Scientist: The target is a histidine phosphatase family protein from Calditrichota, perhaps one domain of it. Target sequence: MKTLYIMRHGKSSWEAGAQNDFDRPLNTRGKRDVLRMAKALHDRNARPDIIITSPAVRALTTARLLCASVQFPMCHIKTLDILYMAPAHTLLSLINSYNDHWNEVIQVGHNPGLTQLVNYFLNDRLDNLPTAAVMALRANVDSWQAFTSGTVHEVFYLYPKGLPEL
The binder is a 63-residue minibinder. Starting sequence: SLFEKIIKEALAYAEKNPDADEATSRKFMIDLLNKYGISKEEREAHPEKYNGLIVILEEILLN
Where does it sit?

Colleague: On two target helices and a nearby loop. One helix offers Thr28, Lys31, Arg32 and Leu35; the other offers Thr61, Arg64, Leu65, Ala68 and Ser69; Met74 is in the loop. So there is positive charge beside a greasy patch. Every structure and outcome we discuss is a computer prediction, and no assay stands behind any of it.

Scientist: And which binder residues make the contact?

Colleague: Two helices do. On helix 1, Leu11 lies against target Arg32 and Glu15 forms a salt bridge with it. On helix 4, Val55 covers Ala68, and Ile56 covers Leu35, Ala68 and Ser69. Glu59 pairs its charge with Lys31, hydrogen-bonds to it through its own backbone, and rests on Thr61 and Leu65.

Scientist: The first mutant is E4Q/E15D/E59D. Glu4 only grazes target Lys39, while Glu15 and Glu59 hold the salt bridges. What happens?

Colleague: It is a far poorer predicted binder, and the starting design stays the best. The model finds no dependable placement, so there are no new contacts to read. Asp keeps the charge of Glu but is shorter, so it may not reach Arg32 or Lys31 as well. The three changes can't be separated.

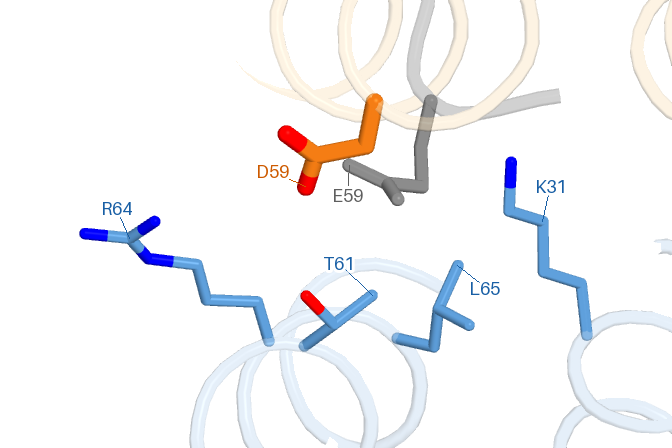
Close-up of E59D near target Lys31, Thr61, Arg64 and Leu65, with the old side chain gray, the new one orange and the target's residues blue. Here and below, any dashes link polar atoms that lie close in one sampled model; the text counts only contacts that most of the models share.

Scientist: Next is I7W/E15K/N63S. Ile7, on helix 1, brushes Leu35; Glu15 pairs with Arg32; Asn63, in the end loop, brushes Lys31.

Colleague: This mutant is less likely to bind, by the model, so it is dropped. Trp7 does settle against Leu35, and Ser63 gains a hydrogen bond to Lys31. Lys15, however, holds no steady contact. Its positive charge faces the positive Arg32, which probably outweighs those gains.

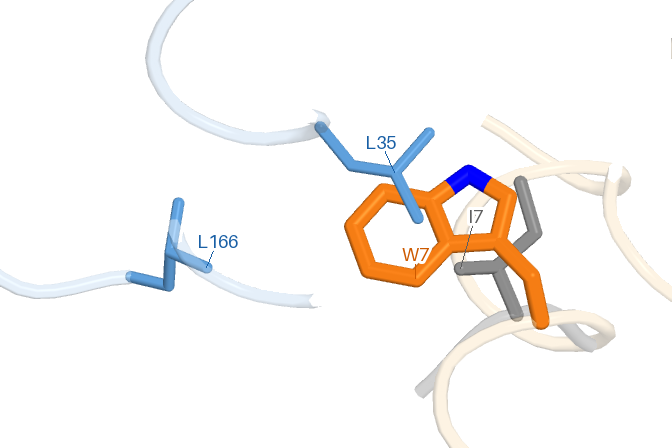
Close-up of I7W beside target Leu35 and Leu166.

Scientist: What about K8H/E15A/N63D? Lys8 and Asn63 have only light contacts, with Leu166 and Lys31, and Glu15 has its salt bridge.

Colleague: The prediction falls a long way, and the best design so far is unchanged. No trustworthy pose comes out. Ala15 has no charge to offer Arg32, which may be part of the trouble, though His8 and Asp63 arrive with it.

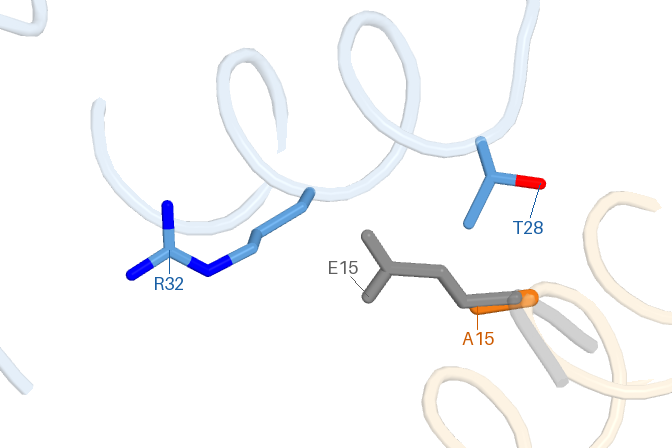
Close-up of E15A beside target Thr28 and Arg32.

Scientist: Then L11F/E15K/I56Y, which touches three contact residues at once: Leu11 on Arg32, Glu15 paired with Arg32, and Ile56 over Leu35, Ala68 and Ser69.

Colleague: By the model it is much less likely to bind, and it isn't kept. The complex has no reliable pose. Lys15 again sets like charges against each other at Arg32, a plausible contributor, but the larger Phe11 and Tyr56 could matter just as much.

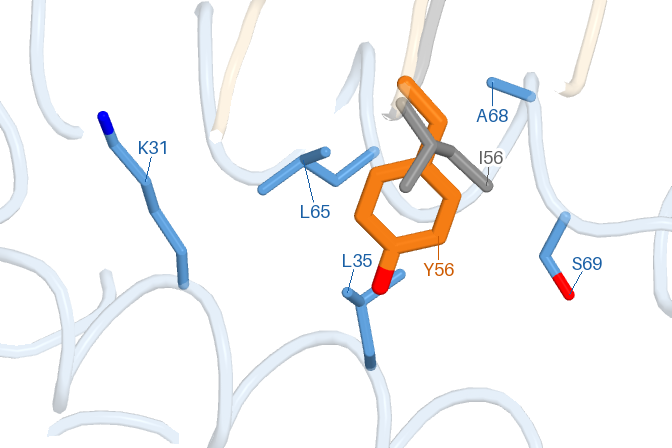
Close-up of I56Y, laid onto the earlier design's pose, with target Lys31, Leu35, Leu65, Ala68 and Ser69.

Scientist: Now F3R/A12D/V55F. Phe3 has no steady contact, Ala12 just reaches Arg32, and Val55 covers Ala68.

Colleague: This one is a better predicted binder, so all three changes are carried forward. The side chain of Arg3 hydrogen-bonds to the backbone of Ala68, and Arg3 also lies on Val70. Asp12 adds a second salt bridge to Arg32. Phe55 spreads over Arg64, Leu65 and Ala68. The likely reason is added charge pairing together with a wider nonpolar surface, but the shares are unknown.

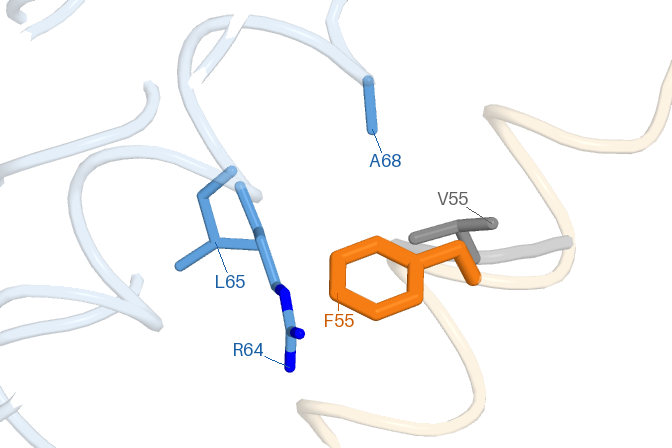
Close-up of V55F with target Arg64, Leu65 and Ala68.

Scientist: On top of that comes E4D/K16A/E22K/N51E. Glu4 now has a salt bridge with Lys39. Lys16, Glu22 on helix 2 and Asn51 on helix 4 have no steady target contact.

Colleague: It is again the more likely binder, by the model, and becomes the best design so far with all four changes. Oddly, Asp4 loses the Lys39 contact, and the other three new residues touch nothing steadily. The contacts don't explain the gain.

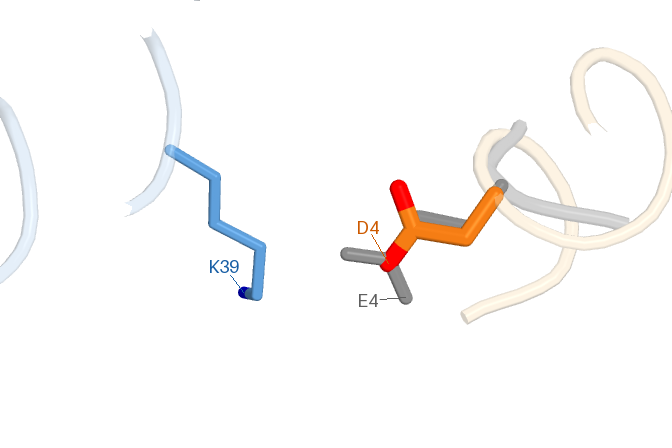
Close-up of E4D near target Lys39.

Scientist: Next, F55I/I60L/N63A. In this design Phe55 also reaches Met74, besides Arg64, Leu65 and Ala68. Ile60 grazes Lys31 and Leu35, and Asn63 grazes Lys31.

Colleague: The mutant is a poorer predicted binder and is set aside. Leu60 sits more fully on Lys31 and Leu35, and Ala63 still grazes Lys31, but Ile55 keeps only Ala68. Ile is smaller than Phe and covers less, which may cost something. The trio doesn't prove it.

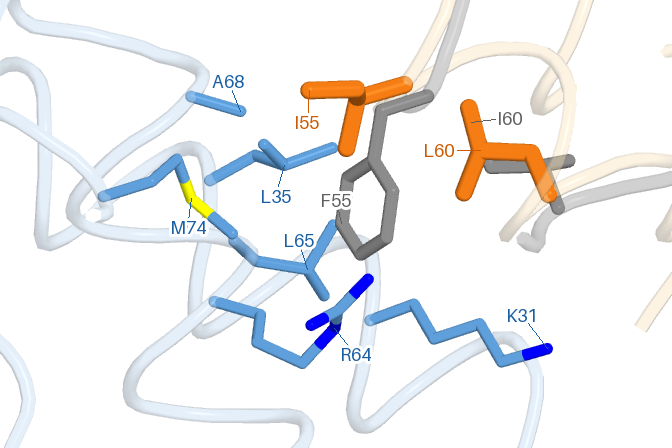
Close-up of F55I and I60L with target Lys31, Leu35, Arg64, Leu65, Ala68 and Met74.

Scientist: And D4V/A14S/E15L/E59M? Asp4 is free of steady contact, Ala14 brushes Thr28, and Glu15 and Glu59 have their salt bridges.

Colleague: It is less likely to bind, by the model, and the best design so far stands. There are gains: Val4 on Leu166, a hydrogen bond from Ser14 to Thr28, and Leu15 on Thr28. Met59 keeps the backbone hydrogen bond to Lys31 and the contact with Thr61 and Leu65. But the salt bridges of residues 15 and 59 go, and so does that of the unchanged Asp12. Losing so much charge pairing is the likely cause.

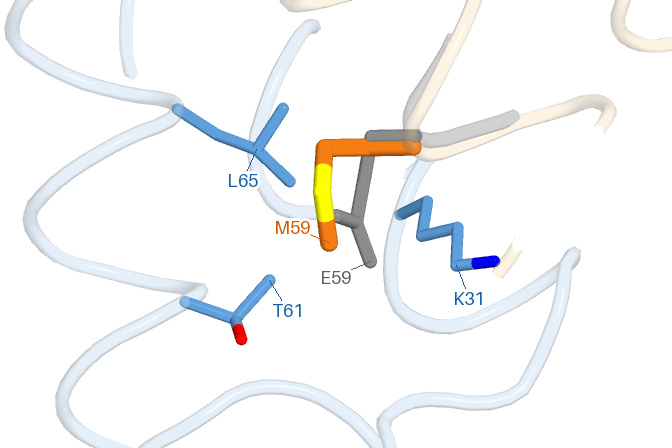
Close-up of E59M with target Lys31, Thr61 and Leu65.

Scientist: L11I/F55Y/I60D keeps two changes mild and makes one charged. Leu11 lies on Arg32, Phe55 on its four-residue patch, and Ile60 only grazes Lys31 and Leu35.

Colleague: Its predicted binding is far poorer, so nothing carries over. No confident arrangement emerges. The charge of Asp60 suits nonpolar Leu35 badly, which is one possible reason, yet neither Ile11 nor Tyr55 can be cleared.

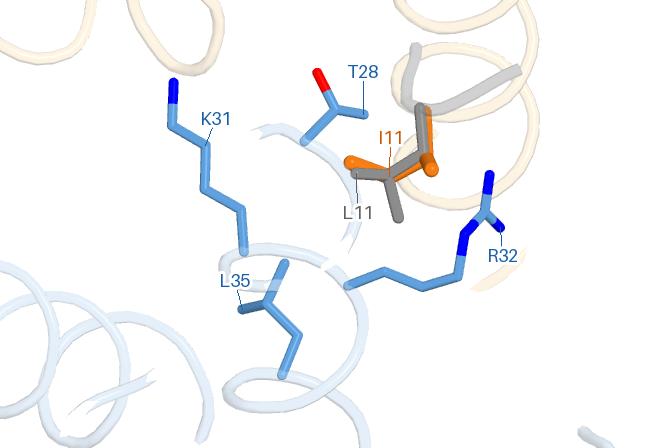
Close-up of L11I, laid onto the earlier design's pose, with target Thr28, Lys31, Arg32 and Leu35.

Scientist: What of I7V/I56V/N63L? Ile7 grazes Leu35, Ile56 covers Leu35, Ala68 and Ser69, and Asn63 grazes Lys31.

Colleague: A poorer predicted binder, and it goes no further. Val7 and Leu63 touch their neighbors as lightly as before. Val56 stays on Leu35 but gives up Ala68 and Ser69. Val is a little smaller than Ile, so lost contact there may explain the drop.

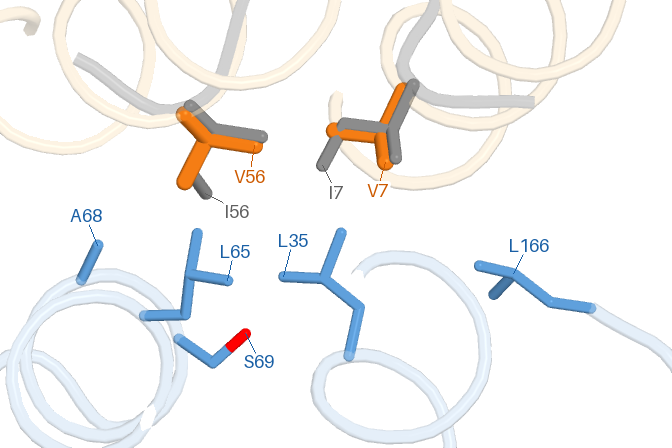
Close-up of I56V and I7V with target Leu35, Leu65, Ala68, Ser69 and Leu166.

Scientist: Then D4E/E15Y/F55E: Asp4 without steady contact, Glu15 paired with Arg32, and Phe55 over Arg64, Leu65, Ala68 and Met74.

Colleague: The model rates it much less likely to bind, and the best design so far remains. It can't place this mutant with confidence. Glu55 brings charge to a largely nonpolar patch, while Tyr15 takes charge away from Arg32. Either could hurt, and they come together.

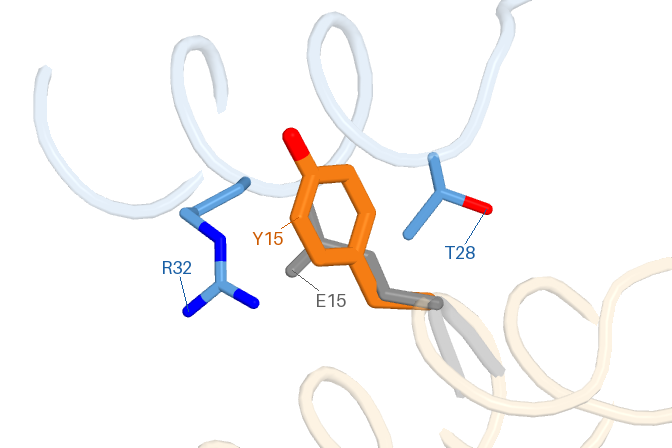
Close-up of E15Y, laid onto the earlier design's pose, with target Thr28 and Arg32.

Scientist: R3M/I7T/F55I/I56V brings back two changes we have met. Arg3 has its hydrogen bond to the Ala68 backbone, Ile7 grazes Leu35, and Phe55 and Ile56 cover their patches.

Colleague: The prediction is about level with the best design so far, which is kept. Met3 loses the hydrogen bond and Ile55 retains only Ala68, but Thr7 still grazes Leu35, and Val56 holds Leu35, Ala68 and Ser69 this time. So neither F55I nor I56V is ruinous in every setting, and their earlier losses may belong partly to their companions.

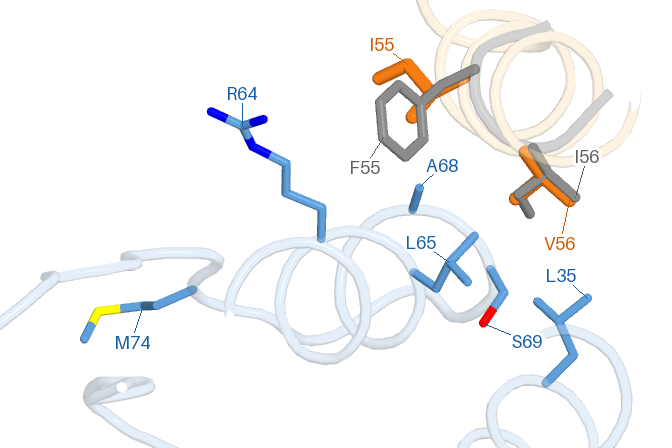
Close-up of I56V and F55I with target Leu35, Arg64, Leu65, Ala68, Ser69 and Met74.

Scientist: And R3L/L11T/D12K/F55Q? That alters the Arg3 hydrogen bond, the Leu11 contact with Arg32, the Asp12 salt bridge and the Phe55 patch.

Colleague: It is a far poorer predicted binder and is discarded, with no credible pose to inspect. Lys12 would put positive charge where Asp12 pairs with Arg32, a likely handicap. Polar Thr11 and Gln55 may add to it.

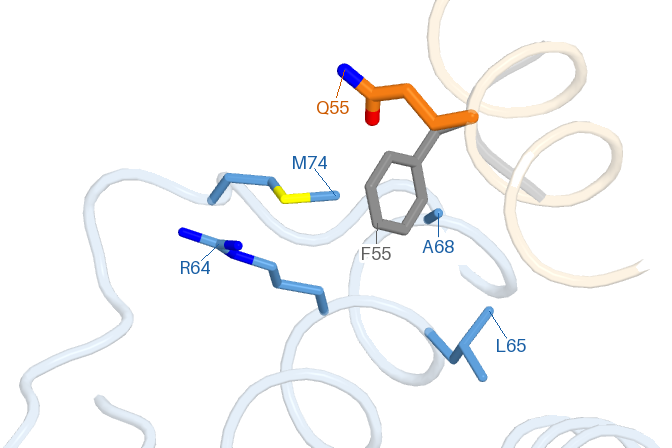
Close-up of F55Q, laid onto the earlier design's pose, with target Arg64, Leu65, Ala68 and Met74.

Scientist: Next, R3V/D4S/I60T. Arg3 has the hydrogen bond, Asp4 no steady contact, and Ile60 its light touch on Lys31 and Leu35.

Colleague: By the model this mutant is less likely to bind, so the best design so far holds. Val3 and Ser4 make no steady contact, and Thr60 grazes Lys31 but not Leu35. Thr is more polar than Ile and suits Leu35 less, which may matter. Losing the Arg3 hydrogen bond is a weaker explanation, since R3M loses it too in a mutant that holds level.

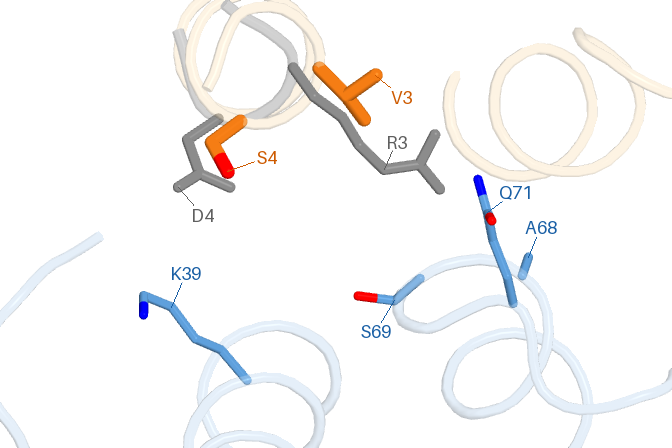
Close-up of R3V and D4S with target Lys39, Ala68, Ser69 and Gln71.

Scientist: L11M/E15R/F55L/E59D changes four contact residues: Leu11 and Glu15 at Arg32, Phe55 on its patch, and Glu59 at Lys31, Thr61 and Leu65.

Colleague: Predicted binding drops sharply, and none of it is adopted. The model offers no pose worth trusting. Arg15 would face Arg32 with the same charge, the plainest suspect among four.

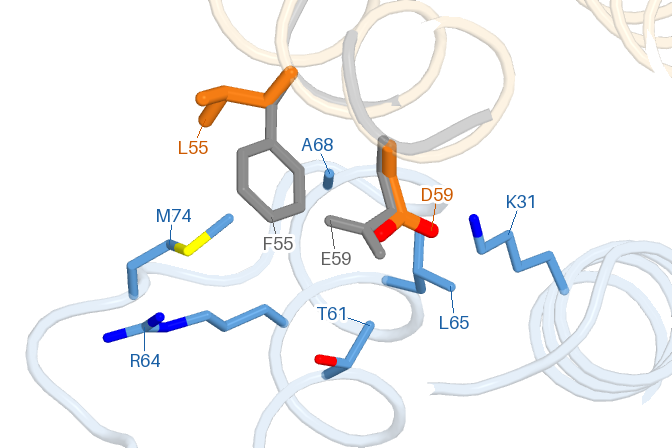
Close-up of E59D and F55L, laid onto the earlier design's pose, with target Lys31, Thr61, Arg64, Leu65, Ala68 and Met74.

Scientist: How about R3H/E15Q/G52S? Arg3 and Glu15 have their polar contacts, and Gly52, on helix 4, grazes Ala68.

Colleague: There is no real difference in predicted binding, and the best design so far stays. His3 loses the hydrogen bond, and Gln15 only skims Thr28 and Arg32, while Ser52 sits more fully on Ala68. Gln is polar but uncharged, so the salt bridge goes. The Ser52 contact may compensate, or Asp12 may be enough for Arg32.

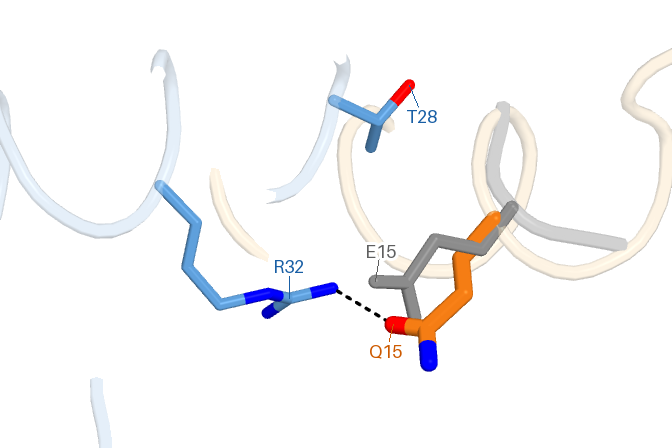
Close-up of E15Q with target Thr28 and Arg32.

Scientist: And R3K/D4W/L11Y/G52F? Arg3 has its hydrogen bond, Asp4 is free, Leu11 lies on Arg32, and Gly52 grazes Ala68.

Colleague: This is a much poorer predicted binder, and it is rejected without a dependable pose. Three of the new side chains are large aromatics. Phe52 in particular replaces a residue with no side chain right beside Ala68, so crowding is a fair guess.

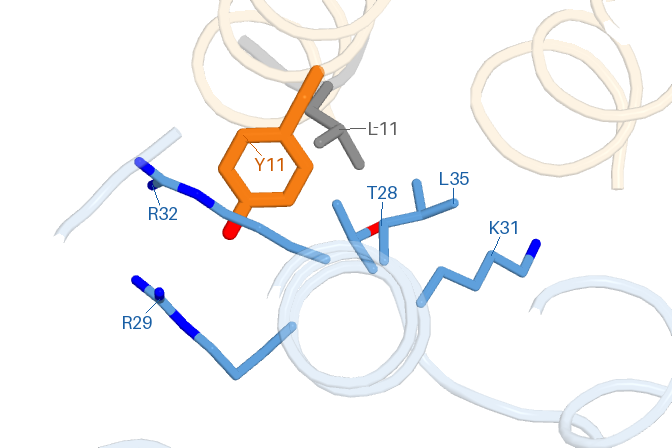
Close-up of L11Y with target Thr28, Arg29, Lys31, Arg32 and Leu35.

Scientist: So which design finishes on top?

Colleague: The one combining F3R/A12D/V55F with E4D/K16A/E22K/N51E. It is a far better predicted binder than the starting design, and its modelled interface is confident. Final sequence: SLRDKIIKEALDYAEANPDADKATSRKFMIDLLNKYGISKEEREAHPEKYEGLIFILEEILLN

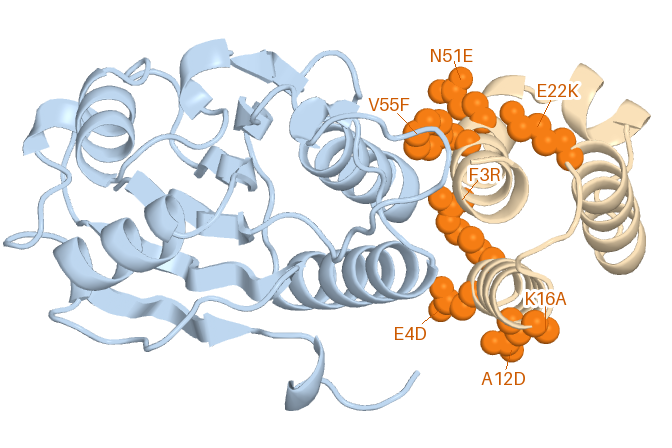
The whole final complex, with the target pale blue, the binder pale orange, and the side chains that differ from the start as orange spheres.

Scientist: What does this target want from a binder?

Colleague: The predictions favor negative charge facing Lys31 and Arg32. Glu59 serves Lys31, and both Asp there and the uncharged Met appear only in losing mutants. Glu15 and Asp12 serve Arg32. Lys or Arg at 15, or Lys at 12, is best avoided, whereas Gln15 is tolerated once, in company.

Scientist: And the nonpolar side?

Colleague: Position 55 favors a broad nonpolar side chain, Phe above all, over Arg64, Leu65, Ala68 and Met74. Ile there loses once and holds level once; Glu and Gln appear only in heavy losses. Ile56 suits Leu35, Ala68 and Ser69, with Val a possible stand-in. Leu11 looks worth keeping, since Phe, Ile, Thr, Met and Tyr all sit in mutants that fall far, though never alone. Ile60 is also safest left as it is. Position 52 accepts Ser, but Phe is a risk.

Scientist: And Arg3?

Colleague: It is useful but perhaps not essential, since Met and His each lose its hydrogen bond in mutants that stay level. Nearly all these lessons come from changes made together, so they are leanings to test one at a time.